Target, a DUF3108 domain-containing protein from Planococcus: MKRRWPVLALTTLGAYGAYRKYKDMTRLVKPTWPEVRHAGEVEQARTDNLPKPISKWLEVSGAVGREQVMGVYVKQEGWMKTKPDQEEWSESTAEQYSFVDPPSFYWKARMKVDGLFVTGSDSFRDGRAGMRIRFAGLVPINRAIPDGKLDESALQRFLMEMAWLPGLVFSPYVRFLNSNERSVEAEMTYNGSTANVTFEFDETGRMKRARAMRYKEVGEDAKRLPCIAEVHEWQTVDGIEIPRRIDITWIIDGQAFTWYKFTVEAAKFNPRVPDAW

Starting minibinder: NYDEILEEFKEEFEEAKKIKDNKEKMKALLDLLEEIQEFMQDKPPELTKEQKKIAISIAEKILKALEETGKVSKQILSIVKYIIKLLYEMADS

Computed backbone of the complex, before any changes:
Amino acid sequence: MKRRWPVLALTTLGAYGAYRKYKDMTRLVKPTWPEVRHAGEVEQARTDNLPKPISKWLEVSGAVGREQVMGVYVKQEGWMKTKPDQEEWSESTAEQYSFVDPPSFYWKARMKVDGLFVTGSDSFRDGRAGMRIRFAGLVPINRAIPDGKLDESALQRFLMEMAWLPGLVFSPYVRFLNSNERSVEAEMTYNGSTANVTFEFDETGRMKRARAMRYKEVGEDAKRLPCIAEVHEWQTVDGIEIPRRIDITWIIDGQAFTWYKFTVEAAKFNPRVPDAW
Amino acid sequence: NYDEILEEFKEEFEEAKKIKDNKEKMKALLDLLEEIQEFMQDKPPELTKEQKKIAISIAEKILKALEETGKVSKQILSIVKYIIKLLYEMADS
Repeated sequence: MKRRWPVLALTTLGAYGAYRKYKDMTRLVKPTWPEVRHAGEVEQARTDNLPKPISKWLEVSGAVGREQVMGVYVKQEGWMKTKPDQEEWSESTAEQYSFVDPPSFYWKARMKVDGLFVTGSDSFRDGRAGMRIRFAGLVPINRAIPDGKLDESALQRFLMEMAWLPGLVFSPYVRFLNSNERSVEAEMTYNGSTANVTFEFDETGRMKRARAMRYKEVGEDAKRLPCIAEVHEWQTVDGIEIPRRIDITWIIDGQAFTWYKFTVEAAKFNPRVPDAW
Repeated sequence: NYDEILEEFKEEFEEAKKIKDNKEKMKALLDLLEEIQEFMQDKPPELTKEQKKIAISIAEKILKALEETGKVSKQILSIVKYIIKLLYEMADS
């Protein structure tokens, strides 16, 4: 039986690395991507029943009068910390595809840590969160992690990212609850998880901030913590204004921990999906 | 057969521990941890509770060996600890 890799026949480092590399090469199979549906243009009349801050945001951003954004690709460059007491930031790059229907995202990132490349991936598909972390890794492989708290947290992240996926406002899974002149609460229910996000708008109608109570940790004792995405700069992509410079912050025991600060260096609406991911 | 794969992981761990160069040892231990993560993620419907426990026990030994190596950064150790948390979640589902 050839179940044993030739680990013992090679140097331990080389054999293990060769085995993993071989497995990665044989898995150059395209992920199953959602089919991007053409949804037509966002007509002004479609916004009449939305909360005023949302309809104003769609007007000010330029989404009204343009093709509904049903998918987005973003390329991110930035800095990450893994722990609140970490002194140095790790430089990172990331890419993400997000889709309105079915609700999904596929994110991969690369950090340099102590001369190693750490590659991570996050996914959300069919209501399930997936995650993988690799050292010296190649293309990440997204697998579902059977954890309802991660599923909810991923759905909350998906909803929080509405500012670069504006067509999400029309999703049948999204409803708007409470609003005032500068904030709107949205709820998204999908495949057994429910996400609640509060969006905050500045005086010009820009979506400046998204807030959610999200699980950061996993396990039975994990609790929801405040998670805040704050936009510091905006940019226009194909006539639609989206965030350019973003900070992601957790509130842990009353203390802010900004773990990721990044710039959206490239974006494309309704993208063609890649042959390989 | 999953039991045979788990025995291969045990053998790979013992071989990685024997590596004298700390950087090479760290890479071998991290590579094995990635393989355990993939194993747990790719096959969770078919693994027994005992097989999951064995995989996690090897991952815990990897963490301990990385801590004893003495040149592994706190950032790497925190990432390893997070991966082990994810493995426990996979086992409990």

All structures and effects on binding described here are computed, not measured.

## Mutant 1: E4Y/E24Y/D42Y

In this model, E4Y/E24Y/D42Y appears to bind worse than the starting design. Binder E4 and E24 have no stable target contacts, whereas D42, on helix 2, forms a salt bridge with target R143. The mutant cannot be placed reliably on the target. Losing that bridge may contribute, but the swaps are not separated here.

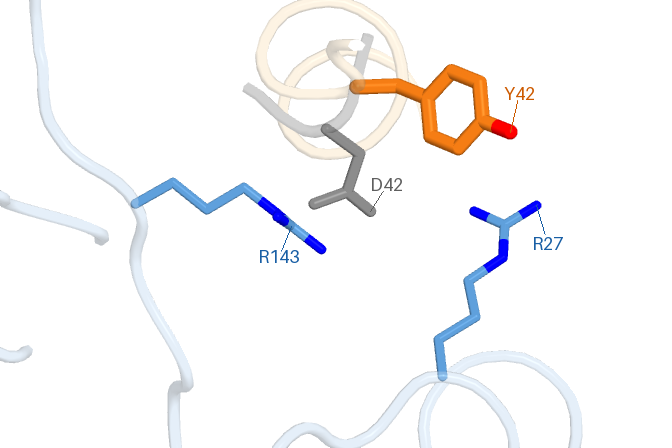
Binder swap D42Y near target R27 and R143, with the old side chain gray, the new one orange and target residues blue. Here and below, any dashes link polar atoms that lie close in one sampled model; the text counts only contacts that most of the models share.

## Mutant 2: D42S

D42S alone reduces predicted target engagement relative to the starting design. Serine is short and neutral, so it cannot replace the charge pair with target R143, and again no dependable pose emerges. The starting interface seems to rely on that pair.

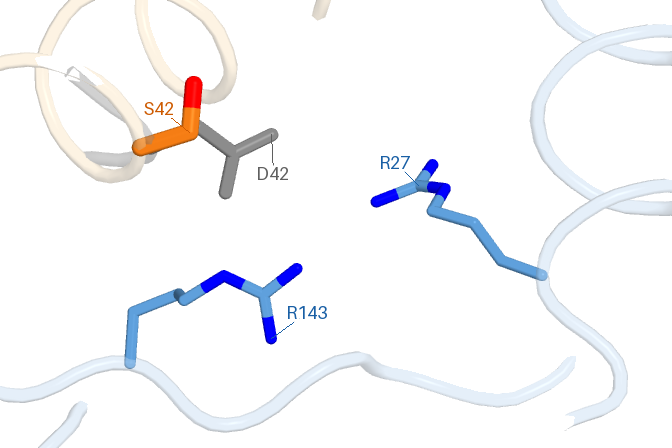
D42S, overlaid on the earlier design's pose, with target R27 and R143.

## Mutant 3: Q75M

The computed affinity with Q75M trails that of the starting design. Binder Q75, on helix 4, lies against target Q86 and V113. Methionine removes a polar amide that may suit this partly polar site, although the mutant's placement is too uncertain to confirm this.

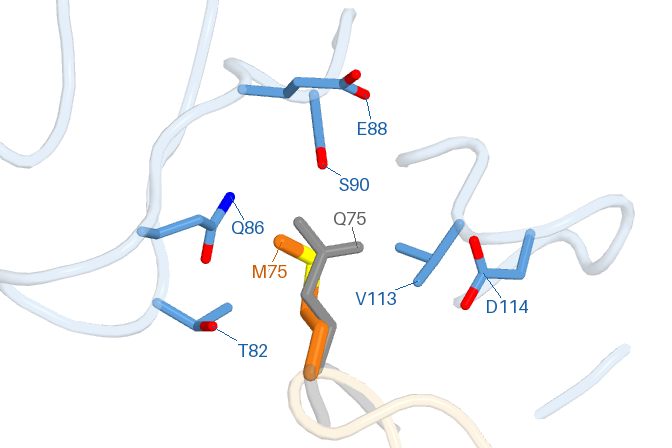
Q75M, overlaid on the earlier design's pose, near target Q86, S90 and V113.

## Mutant 4: Q41Y

For Q41Y, we'd expect far stronger binding than for the starting design. On binder helix 2, Q41 hydrogen-bonds to target R132. Tyrosine instead rests against target R132 and R143, hydrogen-bonds to the M131 backbone, and bonds to R143 through its own backbone. The gain plausibly comes from pairing a broad ring, a good surface for arginines, with a hydroxyl that reaches the target strand. Q41Y is carried forward.

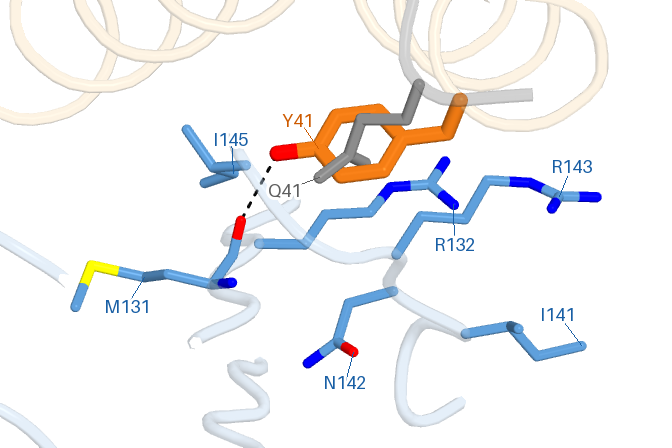
Q41Y among target M131, R132, R143 and I145.

## Mutant 5: S78Q

S78Q appears in the model to leave binding far worse than in the best design so far. Binder S78, on helix 4, sits against target K83. The larger glutamine may not fit there, but without a trustworthy pose the cause remains open.

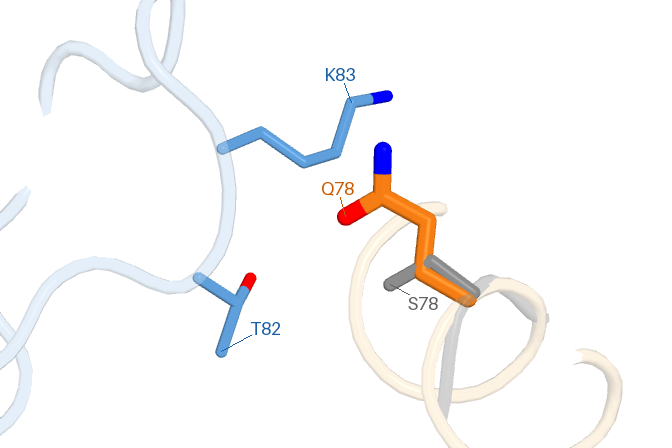
S78Q, overlaid on the earlier design's pose, with target T82 and K83.

## Mutant 6: P45A/L86I/E89V

Predicted engagement improves with P45A/L86I/E89V. Binder loop position 45 makes no lasting contact before or after. On helix 4, I86 keeps the leucine's contact with target M131 and exchanges V218 for I145. Binder V89 meets target I145 and P146, replacing a glutamate that lies near the like-charged D147. Less repulsion and a better nonpolar fit are both plausible, though no single swap can be credited. All three are kept.

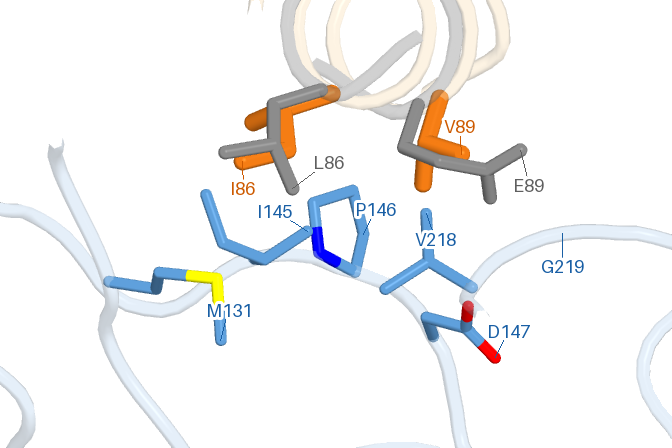
E89V and L86I near target M131, I145, P146, D147 and V218.

## Mutant 7: Q75M

On this updated background, the modelled affinity with Q75M falls below that of the best design so far. Methionine retains contact with target Q86 and V113 and adds T82, S90 and M111. Elsewhere, binder K81 approaches the like-charged target K83, and binder D42 loses a salt bridge to target K23. Both tests of this swap suggest that polarity matters more here than added contact.

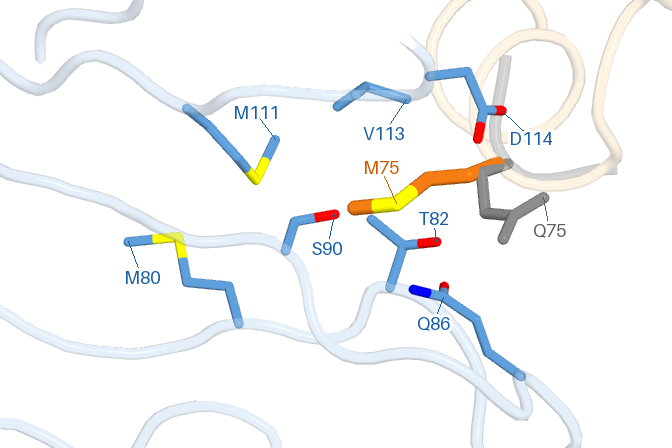
Q75M among target T82, Q86, S90, M111 and V113.

## Mutant 8: E8V

With E8V, we'd expect weaker binding than with the best design so far. Binder E8, on helix 1, only grazes target Y16, while valine settles against target T12. Meanwhile, binder E38 loses contact with target R20, and binder Y41 with target N142. These losses may outweigh the new contact, although E38 also escapes the like-charged target D24.

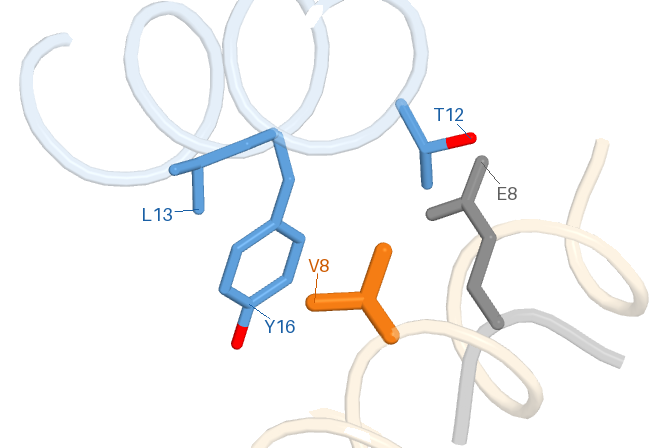
E8V beside target T12, L13 and Y16.

## Mutant 9: E34D/E38D/I79L

In this model, E34D/E38D/I79L appears to make the design better at binding. On binder helix 2, D34 gives up a salt bridge to target R134 but hydrogen-bonds to the backbone of A136 as well as F135. Binder E38 pairs with target R132 and lies near the acidic D24, whereas D38 avoids D24 and bridges R20, R132 and R134. On helix 4, binder L79 keeps target T82, V118 and F135 but loses V113.

The shorter acids may fit the arginine cluster better, although their effect is not isolated. All three swaps are carried forward.

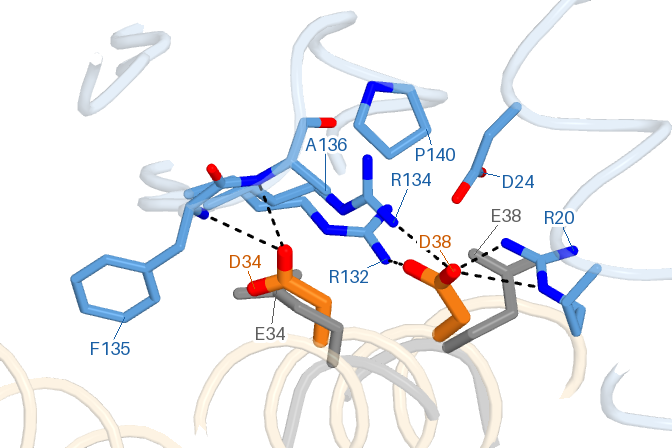
E38D and E34D with target R20, D24, R132, R134, F135 and A136.

## Mutant 10: K74D

K74D gives predicted engagement comparable to that of the best design so far and is not kept. Binder K74, on helix 4, only brushes target K83 and D85. Aspartate forms a salt bridge with K83, perhaps one too exposed to water to add much.

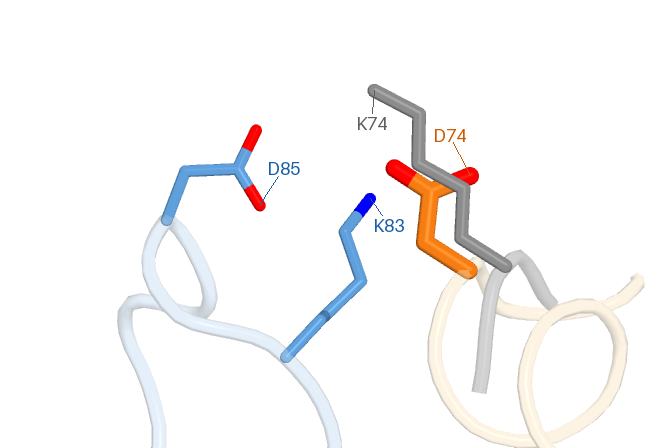
K74D beside target K83 and D85.

## Mutant 11: E8V/D31E/I76M

The computed affinity with E8V/D31E/I76M roughly equals that of the best design so far. Binder position 8 has no steady partner, E31 on helix 2 rests more fully on target A136, and M76 on helix 4 adds target D114 to V113 and F135. The binder shifts, however, and its Y41 loses side-chain contact with target R143 and I145, while its L79 leaves F135. Gains and losses may cancel, and the swaps are dropped.

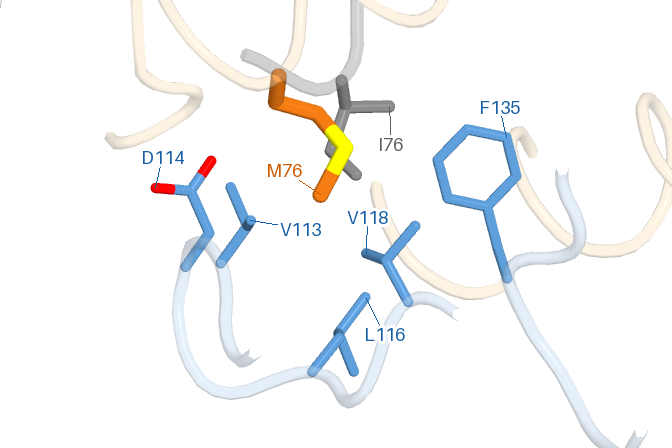
I76M near target V113, D114 and F135.

## Mutant 12: D42P/S78D/I83V

For D42P/S78D/I83V, binding is expected to be weaker than for the best design so far. Proline removes binder D42's salt bridge, now with target R27, and its backbone hydrogen bond to target R143. On binder helix 4, D78 still meets target K83, and V83 still meets target I133 and F135. The pose shifts, and binder Y41 also loses its backbone bond to R143. Proline may distort the end of helix 2, but the other swaps could share responsibility.

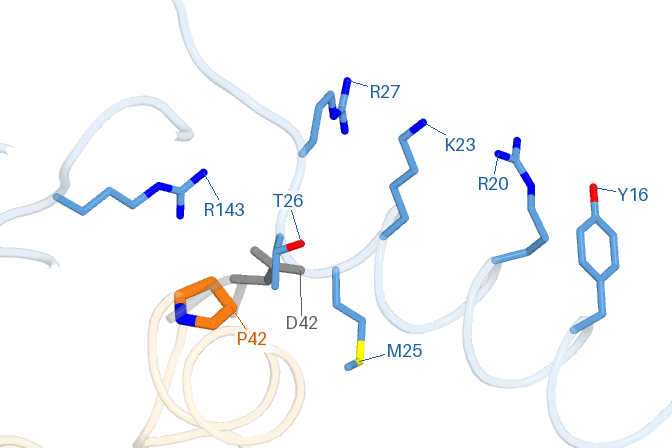
D42P near target K23, R27 and R143.

## Mutant 13: K43F

In the model, K43F leaves the binder no better or worse at binding, and it is set aside. The binder's loop lysine has no regular partner, and phenylalanine only skims target Y16. Binder Y41 and M90 lose contact with target I145, and binder D42 its backbone bond to target R143, with no evident net cost.

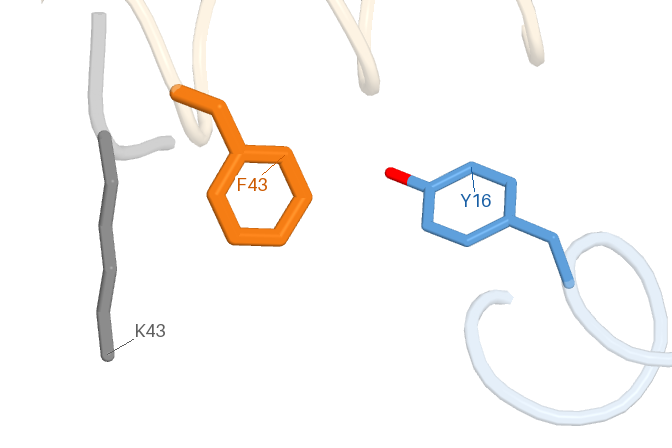
K43F beside target Y16.

## Mutant 14: E24W/Q37R/I76T

E24W/Q37R/I76T sharply reduces predicted engagement relative to the best design so far. On binder helix 2, W24 finds no stable contact. Binder R37 preserves glutamine's hydrogen bond to the target I133 backbone but brings positive charge beside R132 and R134. Binder T76 trades nonpolar contacts with target V113 and F135 for a hydrogen bond to D114. Repulsion and lost hydrophobic contact are both likely costs, which this mutant cannot separate.

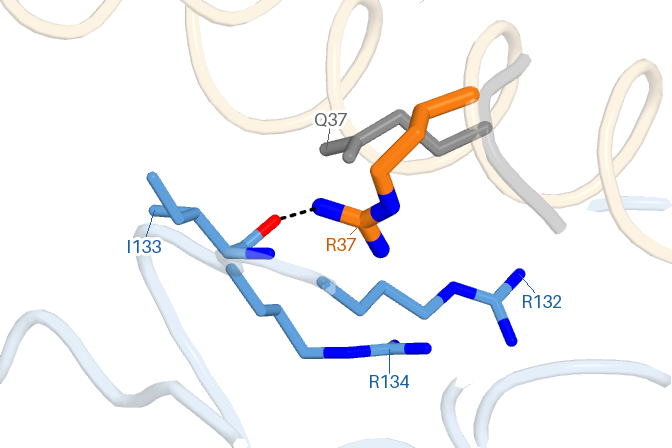
Q37R with target R132, I133 and R134.

## Mutant 15: E12K

The modelled affinity with E12K about matches that of the best design so far, and the swap is not adopted. This binder helix 1 position exchanges a glancing contact with target W5 for one with Y16, and is probably too peripheral for its charge to matter.

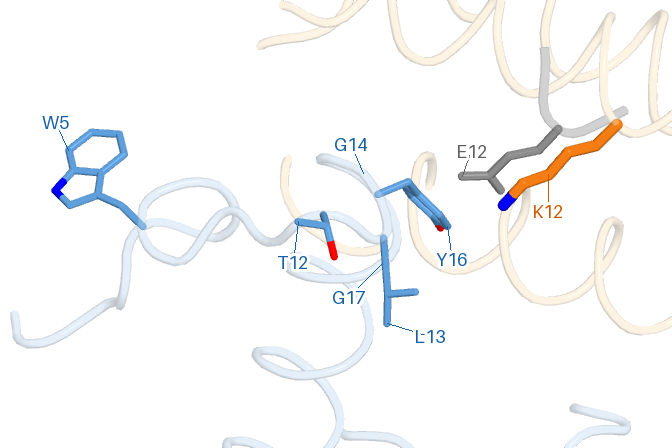
E12K near target W5 and Y16.

## Mutant 16: E8D/D31F/D42A

For E8D/D31F/D42A, we'd expect binding on par with the best design so far, which stays unchanged. Binder D8 has no persistent contact, while F31 lies against target F135 and A136. Binder A42 loses the salt bridge to target R27 but, unlike proline, keeps the backbone bond to R143. Either the acid matters less than in the starting design, or the new ring compensates for its loss.

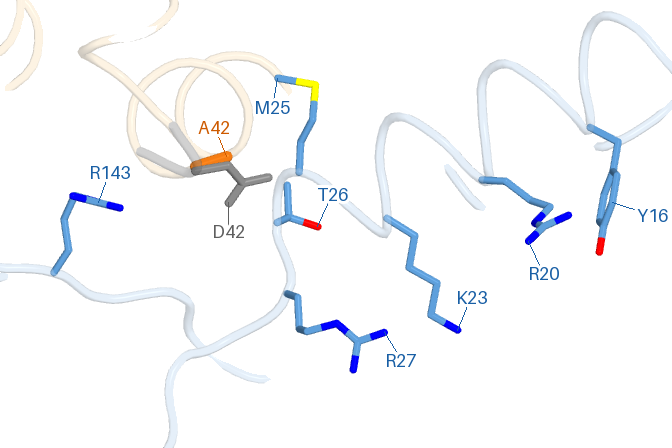
D42A near target K23, R27 and R143.

## The best design and what the target favors

The best design overall carries E34D/E38D/Q41Y/P45A/I79L/L86I/E89V and is predicted to bind far better than the start, with a confidently modelled interface.

Final sequence: NYDEILEEFKEEFEEAKKIKDNKEKMKALLDLLDEIQDFMYDKPAELTKEQKKIAISIAEKILKALEETGKVSKQILSLVKYIIKILYVMADS

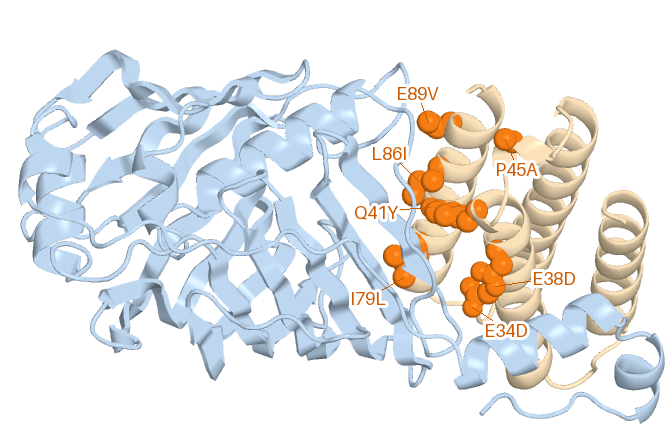
The final complex, with the target pale blue, the binder pale orange and side chains that differ from the start as orange spheres.

The predictions favor an interface carried by binder helices 2 and 4. On helix 2, the clearest preference is tyrosine at 41, against target R132 and R143. The model also favors short acids at binder 34 and 38, facing the target's backbone and arginines, and a neutral hydrogen-bonding side chain at 37. Aspartate is the safest choice at binder 42.

On helix 4, the favored design places nonpolar side chains at 76, 79, 80 and 83 around target F135. Binder Y82, I86, V89 and M90 extend that surface across target M131, I145 and V218, and binder K85 pairs with target E217. Polar glutamine is preferred at binder 75 and small serine at 78.

The predictions argue against methionine at binder 75 and glutamine at 78. Less certainly, because these swaps come in groups, they disfavor positive charge at 37, proline at 42, a small polar residue at 76 and an acid at 89. Extra contacts at the edge of the interface bring no predicted gain in these mutants.